Side-chain replacements in an antibody Fv against ApaG

The target was ApaG, a small bacterial protein built mainly of beta strands. The site combined several of those strands with an adjoining loop.

Target sequence: MYRAVTRQIEVTVEPNFVPEQSSADRSRYFWSYTIVITNSGEETVQLKTRHWIITDATGRQQEVKGEGVVGEQPTLAPGERFEYTSGVPLSTASGFMTGRYQMVSESGERFEIDVPTFSLDSPDNKRVLN

Starting Fv: VH: QVQLQESGPGLVKPSETLSLTCTVSGFSVRGASWHWVRQAPGKGLEWLGVISSSGDTKYNTPFTSRLTISVDTSKNQFSLKLSSVTAADTAVYYCARLRNGAFDHWGQGTLVTVSS VL: EIVLTQSPDFQSVTPKEKVTITCRASQSVVILLHWYQQKPDQSPKLLIKHASQLVSGIPSRFSGSGSGTDFTLTINSLEAEDAATYYCQQSESGLLTFGQGTKLEIK

This is the structural model for those sequences.
Amino acid sequence: MYRAVTRQIEVTVEPNFVPEQSSADRSRYFWSYTIVITNSGEETVQLKTRHWIITDATGRQQEVKGEGVVGEQPTLAPGERFEYTSGVPLSTASGFMTGRYQMVSESGERFEIDVPTFSLDSPDNKRVLN
Amino acid sequence: QVQLQESGPGLVKPSETLSLTCTVSGFSVRGASWHWVRQAPGKGLEWLGVISSSGDTKYNTPFTSRLTISVDTSKNQFSLKLSSVTAADTAVYYCARLRNGAFDHWGQGTLVTVSS
Amino acid sequence: EIVLTQSPDFQSVTPKEKVTITCRASQSVVILLHWYQQKPDQSPKLLIKHASQLVSGIPSRFSGSGSGTDFTLTINSLEAEDAATYYCQQSESGLLTFGQGTKLEIK
């Protein structure tokens, strides 16, 4: 599990390889990831946009920008949390993903929070056995 | 347990405004985004729009000029107004909650008939 | 707008048979594709989320597969109570859309 904290807002990520949506013969590898955003601060905040940078094993990057997550722009009062699951495909058996969310406080201040960089690993990936 | 219940008039005259309310229990309207979906008799499901807990709205393209969705946090309710209705707006109207991209809770639906 | 096209529109099926319903998206929705069952005079009921995740309380004879643009709902051994209309829905776009529906009847 991966974790980052920005302005008392915690973001955790749990990635999982999805074999039934993957095909090594076709160079298609798919992960789900579950994100939990927890507002431990004193202000209500709303998630407005996401920005992903996705890197495959060859170093090739994709950039994704969009409004909200999974069709939502959640508002988090102090102590509240939001959990969602989404997915990411790669052409390689491994890679990594990083990003940021743009948030708005109840005072109207816009700020960004970090999504922790997380690895996308698959069972079919070659592993170094020690 | 989260429950949603639609209420409002079942009959609306052409050119008037269709008005519905969804009452949410077991969960705060502040904690989610809230959607309206309709279904004309014998037809499929049609997404109408959403209101976020902050009052931000997004409407399906055909409805942008006629649809207003609002929220009343003191009553834990959200509402739909559809102006200038015609017979084509006759449908069962559902309110629903979206979680992780899917509608996990639906109201029971209310039939609204547009007729003279 | 992302258009979802289901196939077939209608199917008459015998109990205990395997049933397959497809949903094709006009552009990639990755895994943000969900399946619903709707019986006459009832609200839709979520069966499967994220293409393949069975919702708690839904019988294991239901399964989903696919990613990108091509998705499948499978009922592995049809029961009489599965006669219903089935819808797919995507949430990759903030403009949510449904497929046109697939009606299953029991012979």
């Amino acid at each position: 599990m991966y974790r980052a904290v920005t302005r008392q807002i915690e973001v955790t990520v749990e990635p999982n390889f999805v074999p039934e949506q993957s095909s090594a013969d076709r160079s298609r590898y798919f992960w789900s990831y579950t994100i939990v955003i927890t507002n431990s601060g004193e202000e209500t905040v709303q998630l407005k946009t996401r920005h992903w940078i996705i890197t495959d094993a060859t170093g090739r990057q994709q950039e994704v920008k969009g409004e909200g997550v999974v069709g939502e722009q959640p508002t988090l009062a102090p102590g509240e949390r939001f959990e969602y699951t989404s997915g990411v495909p790669l052409s390689t058996a491994s890679g990594f993903m990083t990003g940021r969310y743009q948030m708005v406080s109840e005072s109207g201040e816009r700020f960004e929070i970090d999504v922790p960089t997380f690895s996308l690993d698959s069972p079919d990936n070659k592993r170094v056995l020690n | 347990q989260v429950q949603l219940q639609e209420s409002g008039p079942g009959l609306v005259k052409p050119s008037e405004t269709l008005s519905l309310t969804c009452t949410v229990s077991g969960f705060s309207v502040r904690g989610a985004s809230w959607h309206w979906v309709r279904q004309a008799p014998g037809k499929g499901l049609e997404w109408l729009g959403v209101i976020s807990s902050s009052g931000d709205t997004k409407y399906n393209t055909p409805f942008t000029s006629r649809l207003t969705i609002s929220v009343d946090t003191s009553k834990n309710q959200f509402s739909l107004k559809l102006s200038s209705v015609t017979a084509a707006d006759t449908a069962v109207y559902y309110c629903a909650r979206l979680r992780n991209g899917a509608f996990d809770h639906w109201g029971q639906g209310t039939l609204v008939t547009v007729s003279s | 707008e992302i258009v979802l096209t289901q196939s077939p529109d209608f199917q008459s099926v015998t109990p205990k048979e395997k049933v397959t319903i497809t949903c094709r998206a006009s552009q990639s929705v990755v895994i943000l594709l969900h399946w619903y069952q709707q019986k006459p005079d009832q609200s839709p009921k979520l069966l499967i989320k994220h293409a393949s995740q069975l919702v708690s309380g839904i019988p294991s004879r239901f399964s989903g597969s696919g990613s990108g643009t091509d998705f499948t709902l499978t009922i592995n051994s049809l029961e009489a109570e599965d006669a219903a209309t089935y819808y797919c829905q995507q949430s990759e776009s903030g403009l949510l859309t449904f497929g046109q529906g697939t009606k299953l009847e029991i012979k």

HC and LC mark the antibody's heavy and light chains, each numbered sequentially, and residues without either label belong to ApaG. In the starting model, the HC met loop residues Gly71 and Glu72 as well as Gln46, Lys48, Glu67, Tyr84 and Thr85, while the LC lay against Gln21, Phe30 and the strand from Thr85 to Gly87. All structures and binding effects here were predicted by a model, and experiments might show otherwise.

1. The first mutant carried LC L32N, replacing a CDR-L1 leucine that grazed Val70, Thr85 and Ser86. It was predicted to bind far more weakly than the parent sequence, here the starting Fv. No reliable bound structure emerged, but a short polar amide may have been a poor substitute for a nonpolar side chain beside Val70.

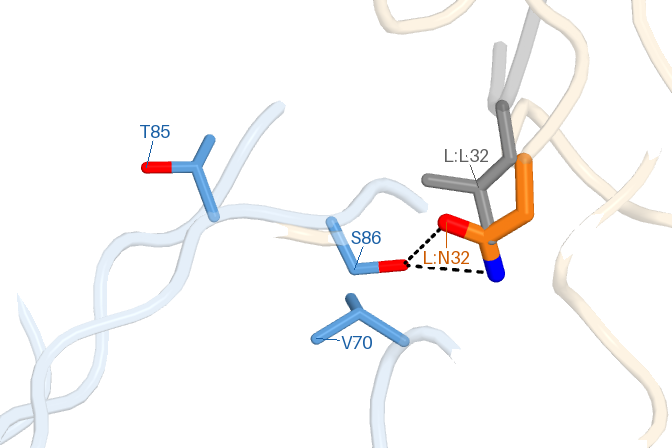
LC L32N, with the old side chain in gray, the new one in orange, and target Val70, Thr85 and Ser86 in blue. These views use one predicted model apiece and draw its polar contacts as dashes; a bond that most other predictions lack is treated as absent in the text.

2. HC G31R put arginine in place of a CDR-H1 glycine that had no lasting contact with ApaG. With this replacement, the modelled hold on the target was about the same. Arginine found no steady partner either, suggesting that the position lay outside the working interface, and glycine was retained.

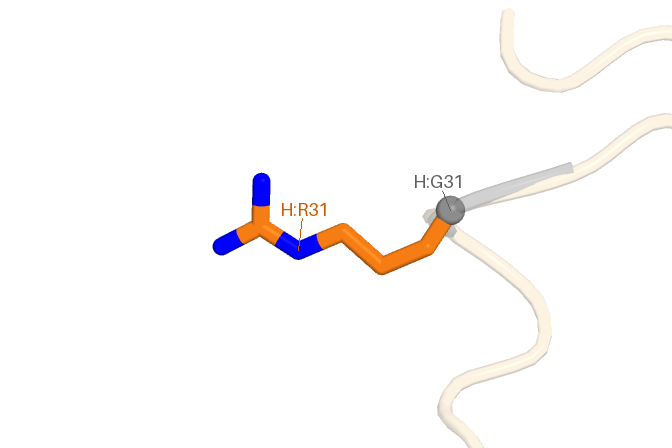
HC G31R, with the earlier binder laid onto the new pose and no target residue near enough to draw.

3. HC L98H changed the CDR-H3 leucine that rested against Gly71 and Glu72. The prediction was that affinity would fall steeply should the binder carry histidine there. The complex could not be modelled with confidence. A flat, polar ring probably fitted this stretch of loop less well than the branched hydrocarbon had.

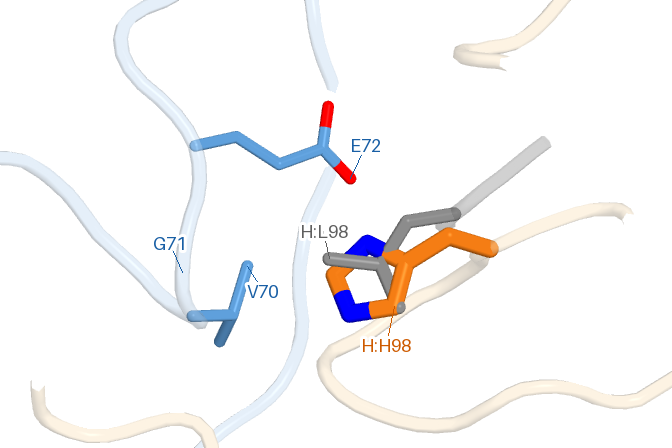
HC L98H beside target Val70, Gly71 and Glu72.

4. LC L32H returned to the leucine at the edge of Val70, Thr85 and Ser86. Carrying histidine, the mutant was expected to be a much weaker binder than the parent sequence, and its placement was uncertain. Taken with the asparagine result, this suggested that leucine's shape or nonpolar character mattered more than its light contacts implied.

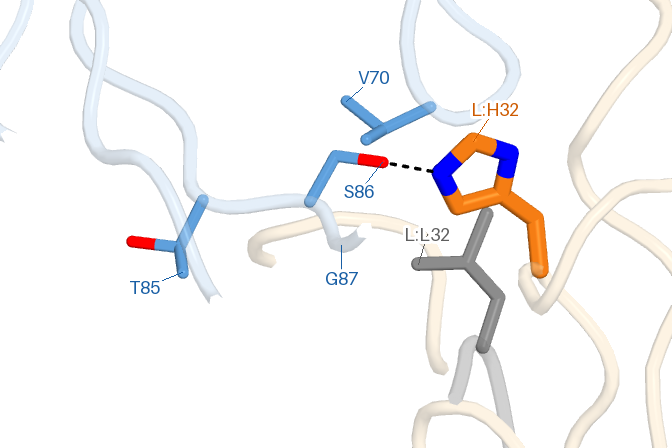
LC L32H with target Val70, Thr85, Ser86 and Gly87.

5. LC A51T was evaluated in CDR-L2, where alanine only brushed Gln21. This mutant was computed to bind about as strongly as the parent sequence. The larger threonine settled against Gln21, while HC Leu98 lost its contact with Gly71. Gain and loss may have cancelled, and the replacement was not kept.

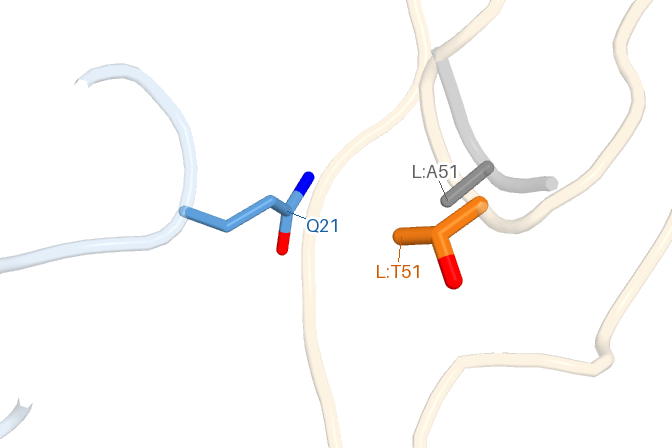
LC A51T next to target Gln21.

6. HC L98E placed an acid where leucine had covered Gly71 and Glu72. With glutamate, the predicted hold loosened greatly. The model offered no dependable arrangement, though repulsion from Glu72 and the cost of stripping water from a charged group were both plausible causes.

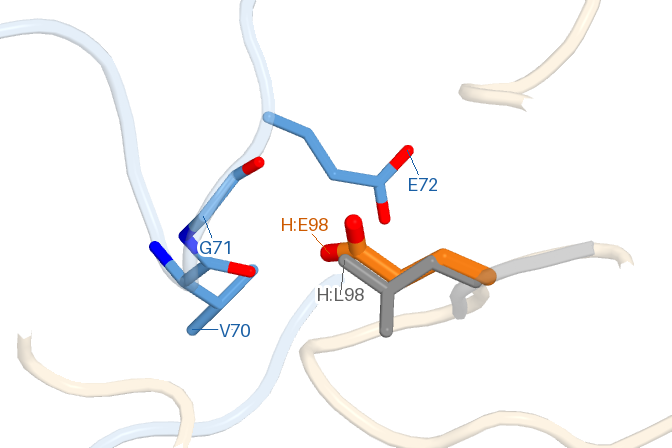
HC L98E laid onto the earlier design's pose, with target Val70, Gly71 and Glu72.

7. HC S33N exchanged a CDR-H1 serine, hydrogen-bonded to Glu72, for asparagine. Were this parent sequence to carry it, affinity was predicted to drop sharply. No trustworthy pose was obtained, and because asparagine can also donate a hydrogen bond, the contacts did not explain the loss. Serine stayed.

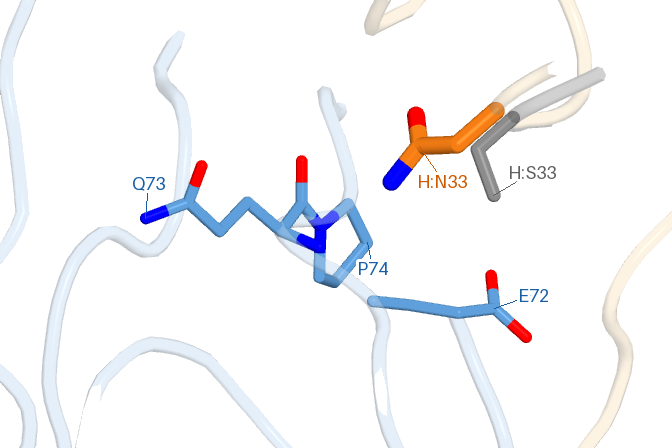
HC S33N near target Glu72, Gln73 and Pro74.

8. HC L98Y tried a large aromatic side chain in place of the leucine lying on Gly71 and Glu72. Carrying tyrosine, the Fv was predicted to be a far weaker binder, with no well-defined position on ApaG. Histidine, glutamate and tyrosine had now fared alike, which pointed to a snug space suited to a medium-sized aliphatic residue.

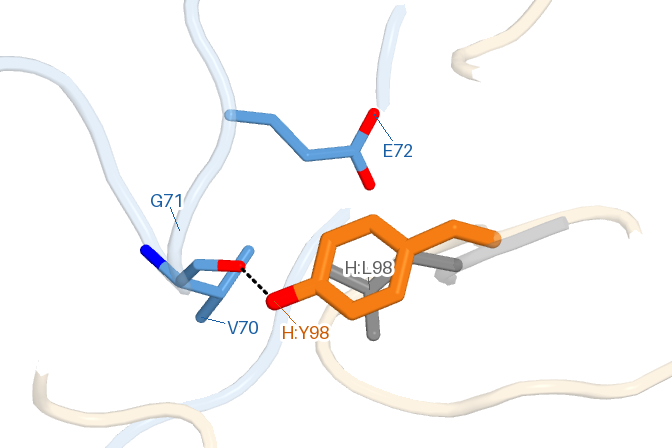
HC L98Y with target Val70, Gly71 and Glu72.

9. HC N100F replaced a CDR-H3 asparagine that leaned on Tyr84 and hydrogen-bonded to the backbone of Thr85. This mutant was computed to bind much more weakly than the parent sequence. Its contacts were too uncertain to read, but phenylalanine's side chain cannot form that bond, and any aromatic packing with Tyr84 apparently did not compensate.

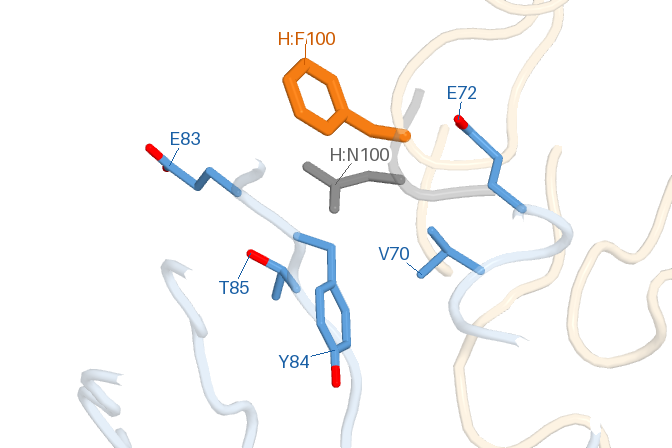
HC N100F among target Val70, Glu72, Glu83, Tyr84 and Thr85.

10. LC I31L swapped isomers in CDR-L1, where isoleucine nestled against Phe30, Ser86 and Gly87. With leucine, the modelled hold loosened, though less drastically than in the earlier losses, and the bound geometry was unclear. Since size and hydrophobicity hardly changed, the position of the side chain's branch probably mattered. The starting Fv remained the parent sequence.

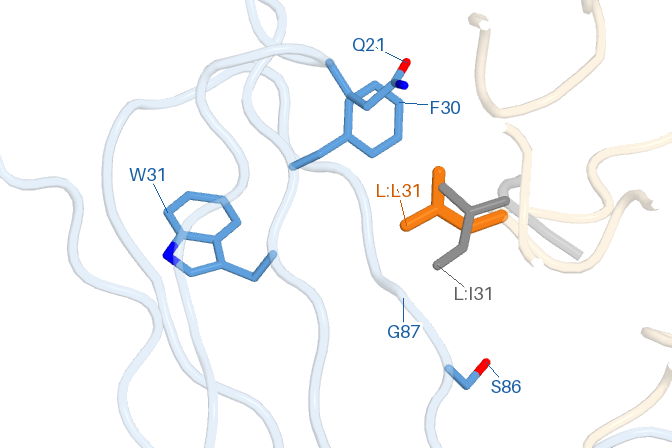
LC I31L with target Gln21, Phe30, Trp31, Ser86 and Gly87.

11. LC G94L added a side chain to a CDR-L3 position where glycine had made no consistent target contact. Affinity was predicted to rise if the binder carried it. Leucine reached Glu67, Gly71, Glu72 and Gln73, probably covering surface that had gone unused. Even glutamate and glutamine offer methylene groups for nonpolar packing. This mutant became the parent sequence.

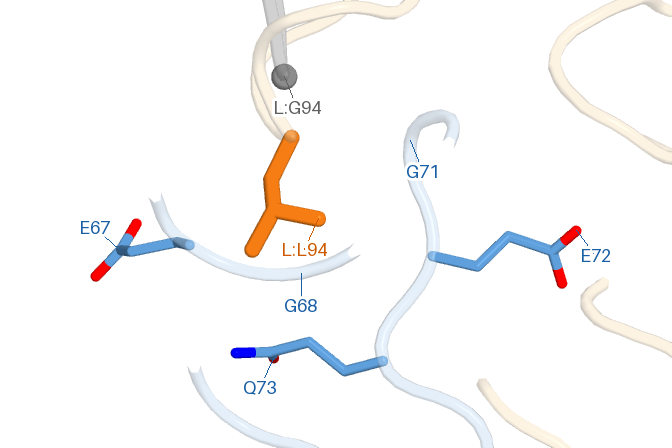
LC G94L with target Glu67, Gly68, Gly71, Glu72 and Gln73.

12. LC S91Q lengthened a CDR-L3 residue whose backbone hydrogen-bonded to that of Gly71. Carrying glutamine, the mutant was expected to be a far weaker binder than the new parent sequence. It kept that bond, touched Val70 and hydrogen-bonded to the Val70 backbone, while LC Leu32 gained contact with Ser86. However, HC Asn100 lost both Tyr84 and Thr85, so the longer side chain may have displaced CDR-H3 at a cost exceeding the gains.

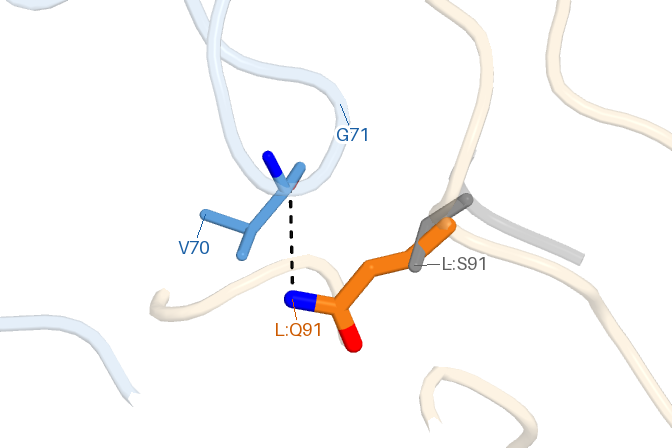
LC S91Q beside target Val70 and Gly71.

13. HC G101R was evaluated at a CDR-H3 glycine that shared a main-chain hydrogen bond with Val70. This mutant was predicted to bind far more weakly than the parent sequence, and no convincing complex was found. Where two backbones approached so closely, there was probably no room for arginine.

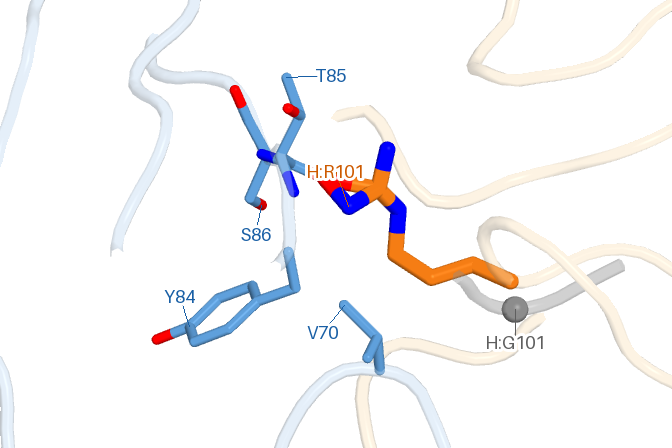
HC G101R with target Val70, Tyr84, Thr85 and Ser86.

14. HC S33N again replaced the serine bonded to Glu72, now in the presence of LC Leu94. This time the computed hold was essentially unchanged. Asparagine preserved the bond to Glu72, although HC Asp56 lost a hydrogen bond to Gln46 and LC Val30 parted from Phe30 and Gly87. Extra anchoring by LC Leu94 may have made the replacement tolerable, a reminder that an effect can depend on its background. It was not carried forward.

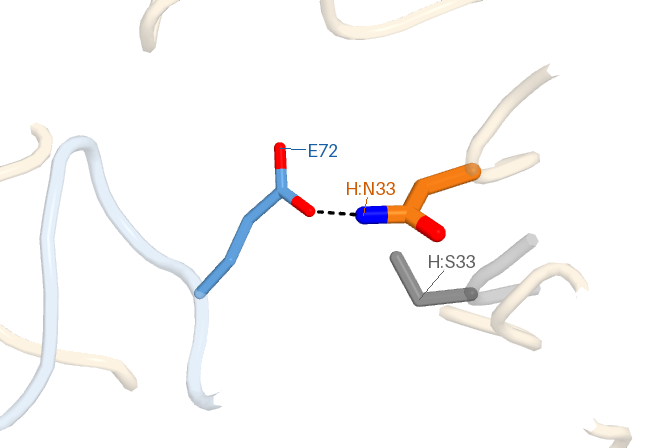
HC S33N next to target Glu72.

15. LC L94K put a positive charge where leucine spanned Glu67, Gly71, Glu72 and Gln73. Should the binder carry lysine, the model indicated, affinity would fall a long way. Lysine touched and hydrogen-bonded to Gln73 but formed no salt bridge with either glutamate. Leucine's broad packing seemed more valuable than a charge placed near acids, and leucine remained.

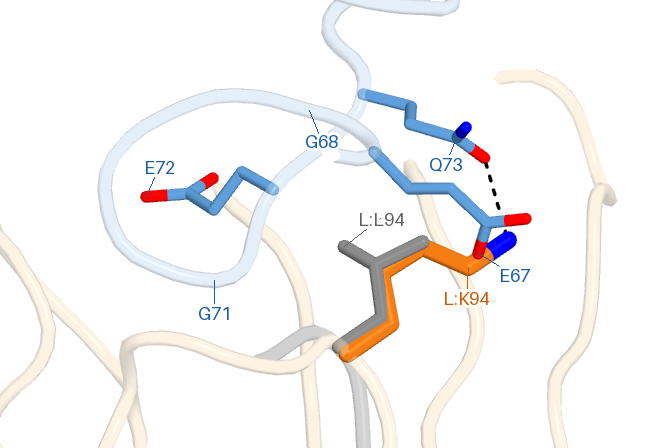
LC L94K with target Glu67, Gly68, Gly71, Glu72 and Gln73.

16. LC L96F enlarged a CDR-L3 leucine that only just reached Gly71. Carrying phenylalanine, the mutant was predicted to be a stronger binder than the parent sequence, and it was kept. The ring lay against Gly71, whose lack of a side chain probably allowed a close approach. The pose also shifted: LC His50 gained contact with Ser86, while HC Asp56 lost its bond to Gln46, HC Asn100 left Tyr84 and LC Val30 left Phe30. The benefit may therefore have reflected the new seating as well as the ring's own contact.

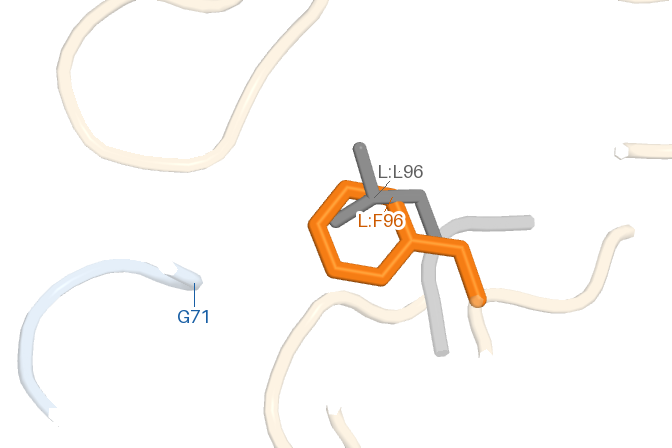
LC L96F beside target Gly71.

The best design overall was LC G94L + L96F, predicted to bind far more strongly than the starting Fv, with an interface modelled at moderate confidence.

Final Fv: VH: QVQLQESGPGLVKPSETLSLTCTVSGFSVRGASWHWVRQAPGKGLEWLGVISSSGDTKYNTPFTSRLTISVDTSKNQFSLKLSSVTAADTAVYYCARLRNGAFDHWGQGTLVTVSS VL: EIVLTQSPDFQSVTPKEKVTITCRASQSVVILLHWYQQKPDQSPKLLIKHASQLVSGIPSRFSGSGSGTDFTLTINSLEAEDAATYYCQQSESLLFTFGQGTKLEIK

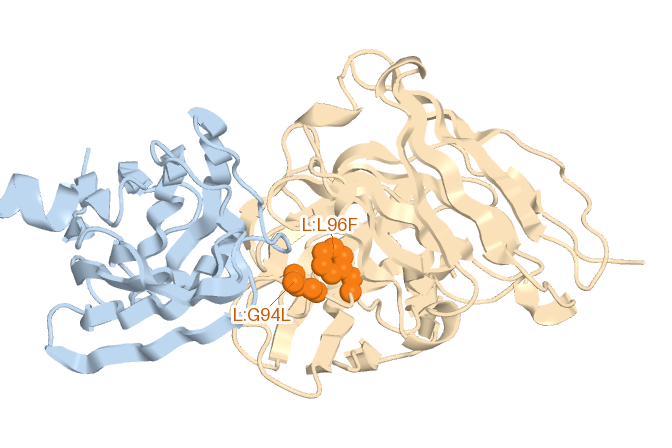
The whole final complex, with ApaG in pale blue, the Fv in pale orange and the side chains of LC G94L + L96F as orange spheres.

The predictions favored a binder that covered the loop from Val70 to Gln73 with well-fitted nonpolar side chains. In the final model, LC Leu94 lay on Glu67, Gly71 and Gln73, LC Phe96 on Gly71, HC Leu98 on Glu72 and LC Leu32 on Val70. They also favored keeping the hydrogen bonds to the target's backbone, through an amide at HC Asn100 for Thr85 and the bare main chain of HC Gly101 for Val70, along with a small residue at LC Ser91. On the strands, beta-branched LC Ile31 met Gly87 and Pro89. LC Val30 on Val64, LC His50 on Ser86 and a salt bridge from LC Glu92 to Arg50 completed the interface, although those positions were never varied.

The predictions argued against polar replacements for LC Leu32, charged or aromatic ones for HC Leu98, lysine for LC Leu94, phenylalanine for HC Asn100, leucine for LC Ile31, and long side chains in place of LC Ser91 or HC Gly101. On this target, they favored adding nonpolar bulk where CDR-L3 fell short of the loop, while leaving the close backbone contacts uncrowded.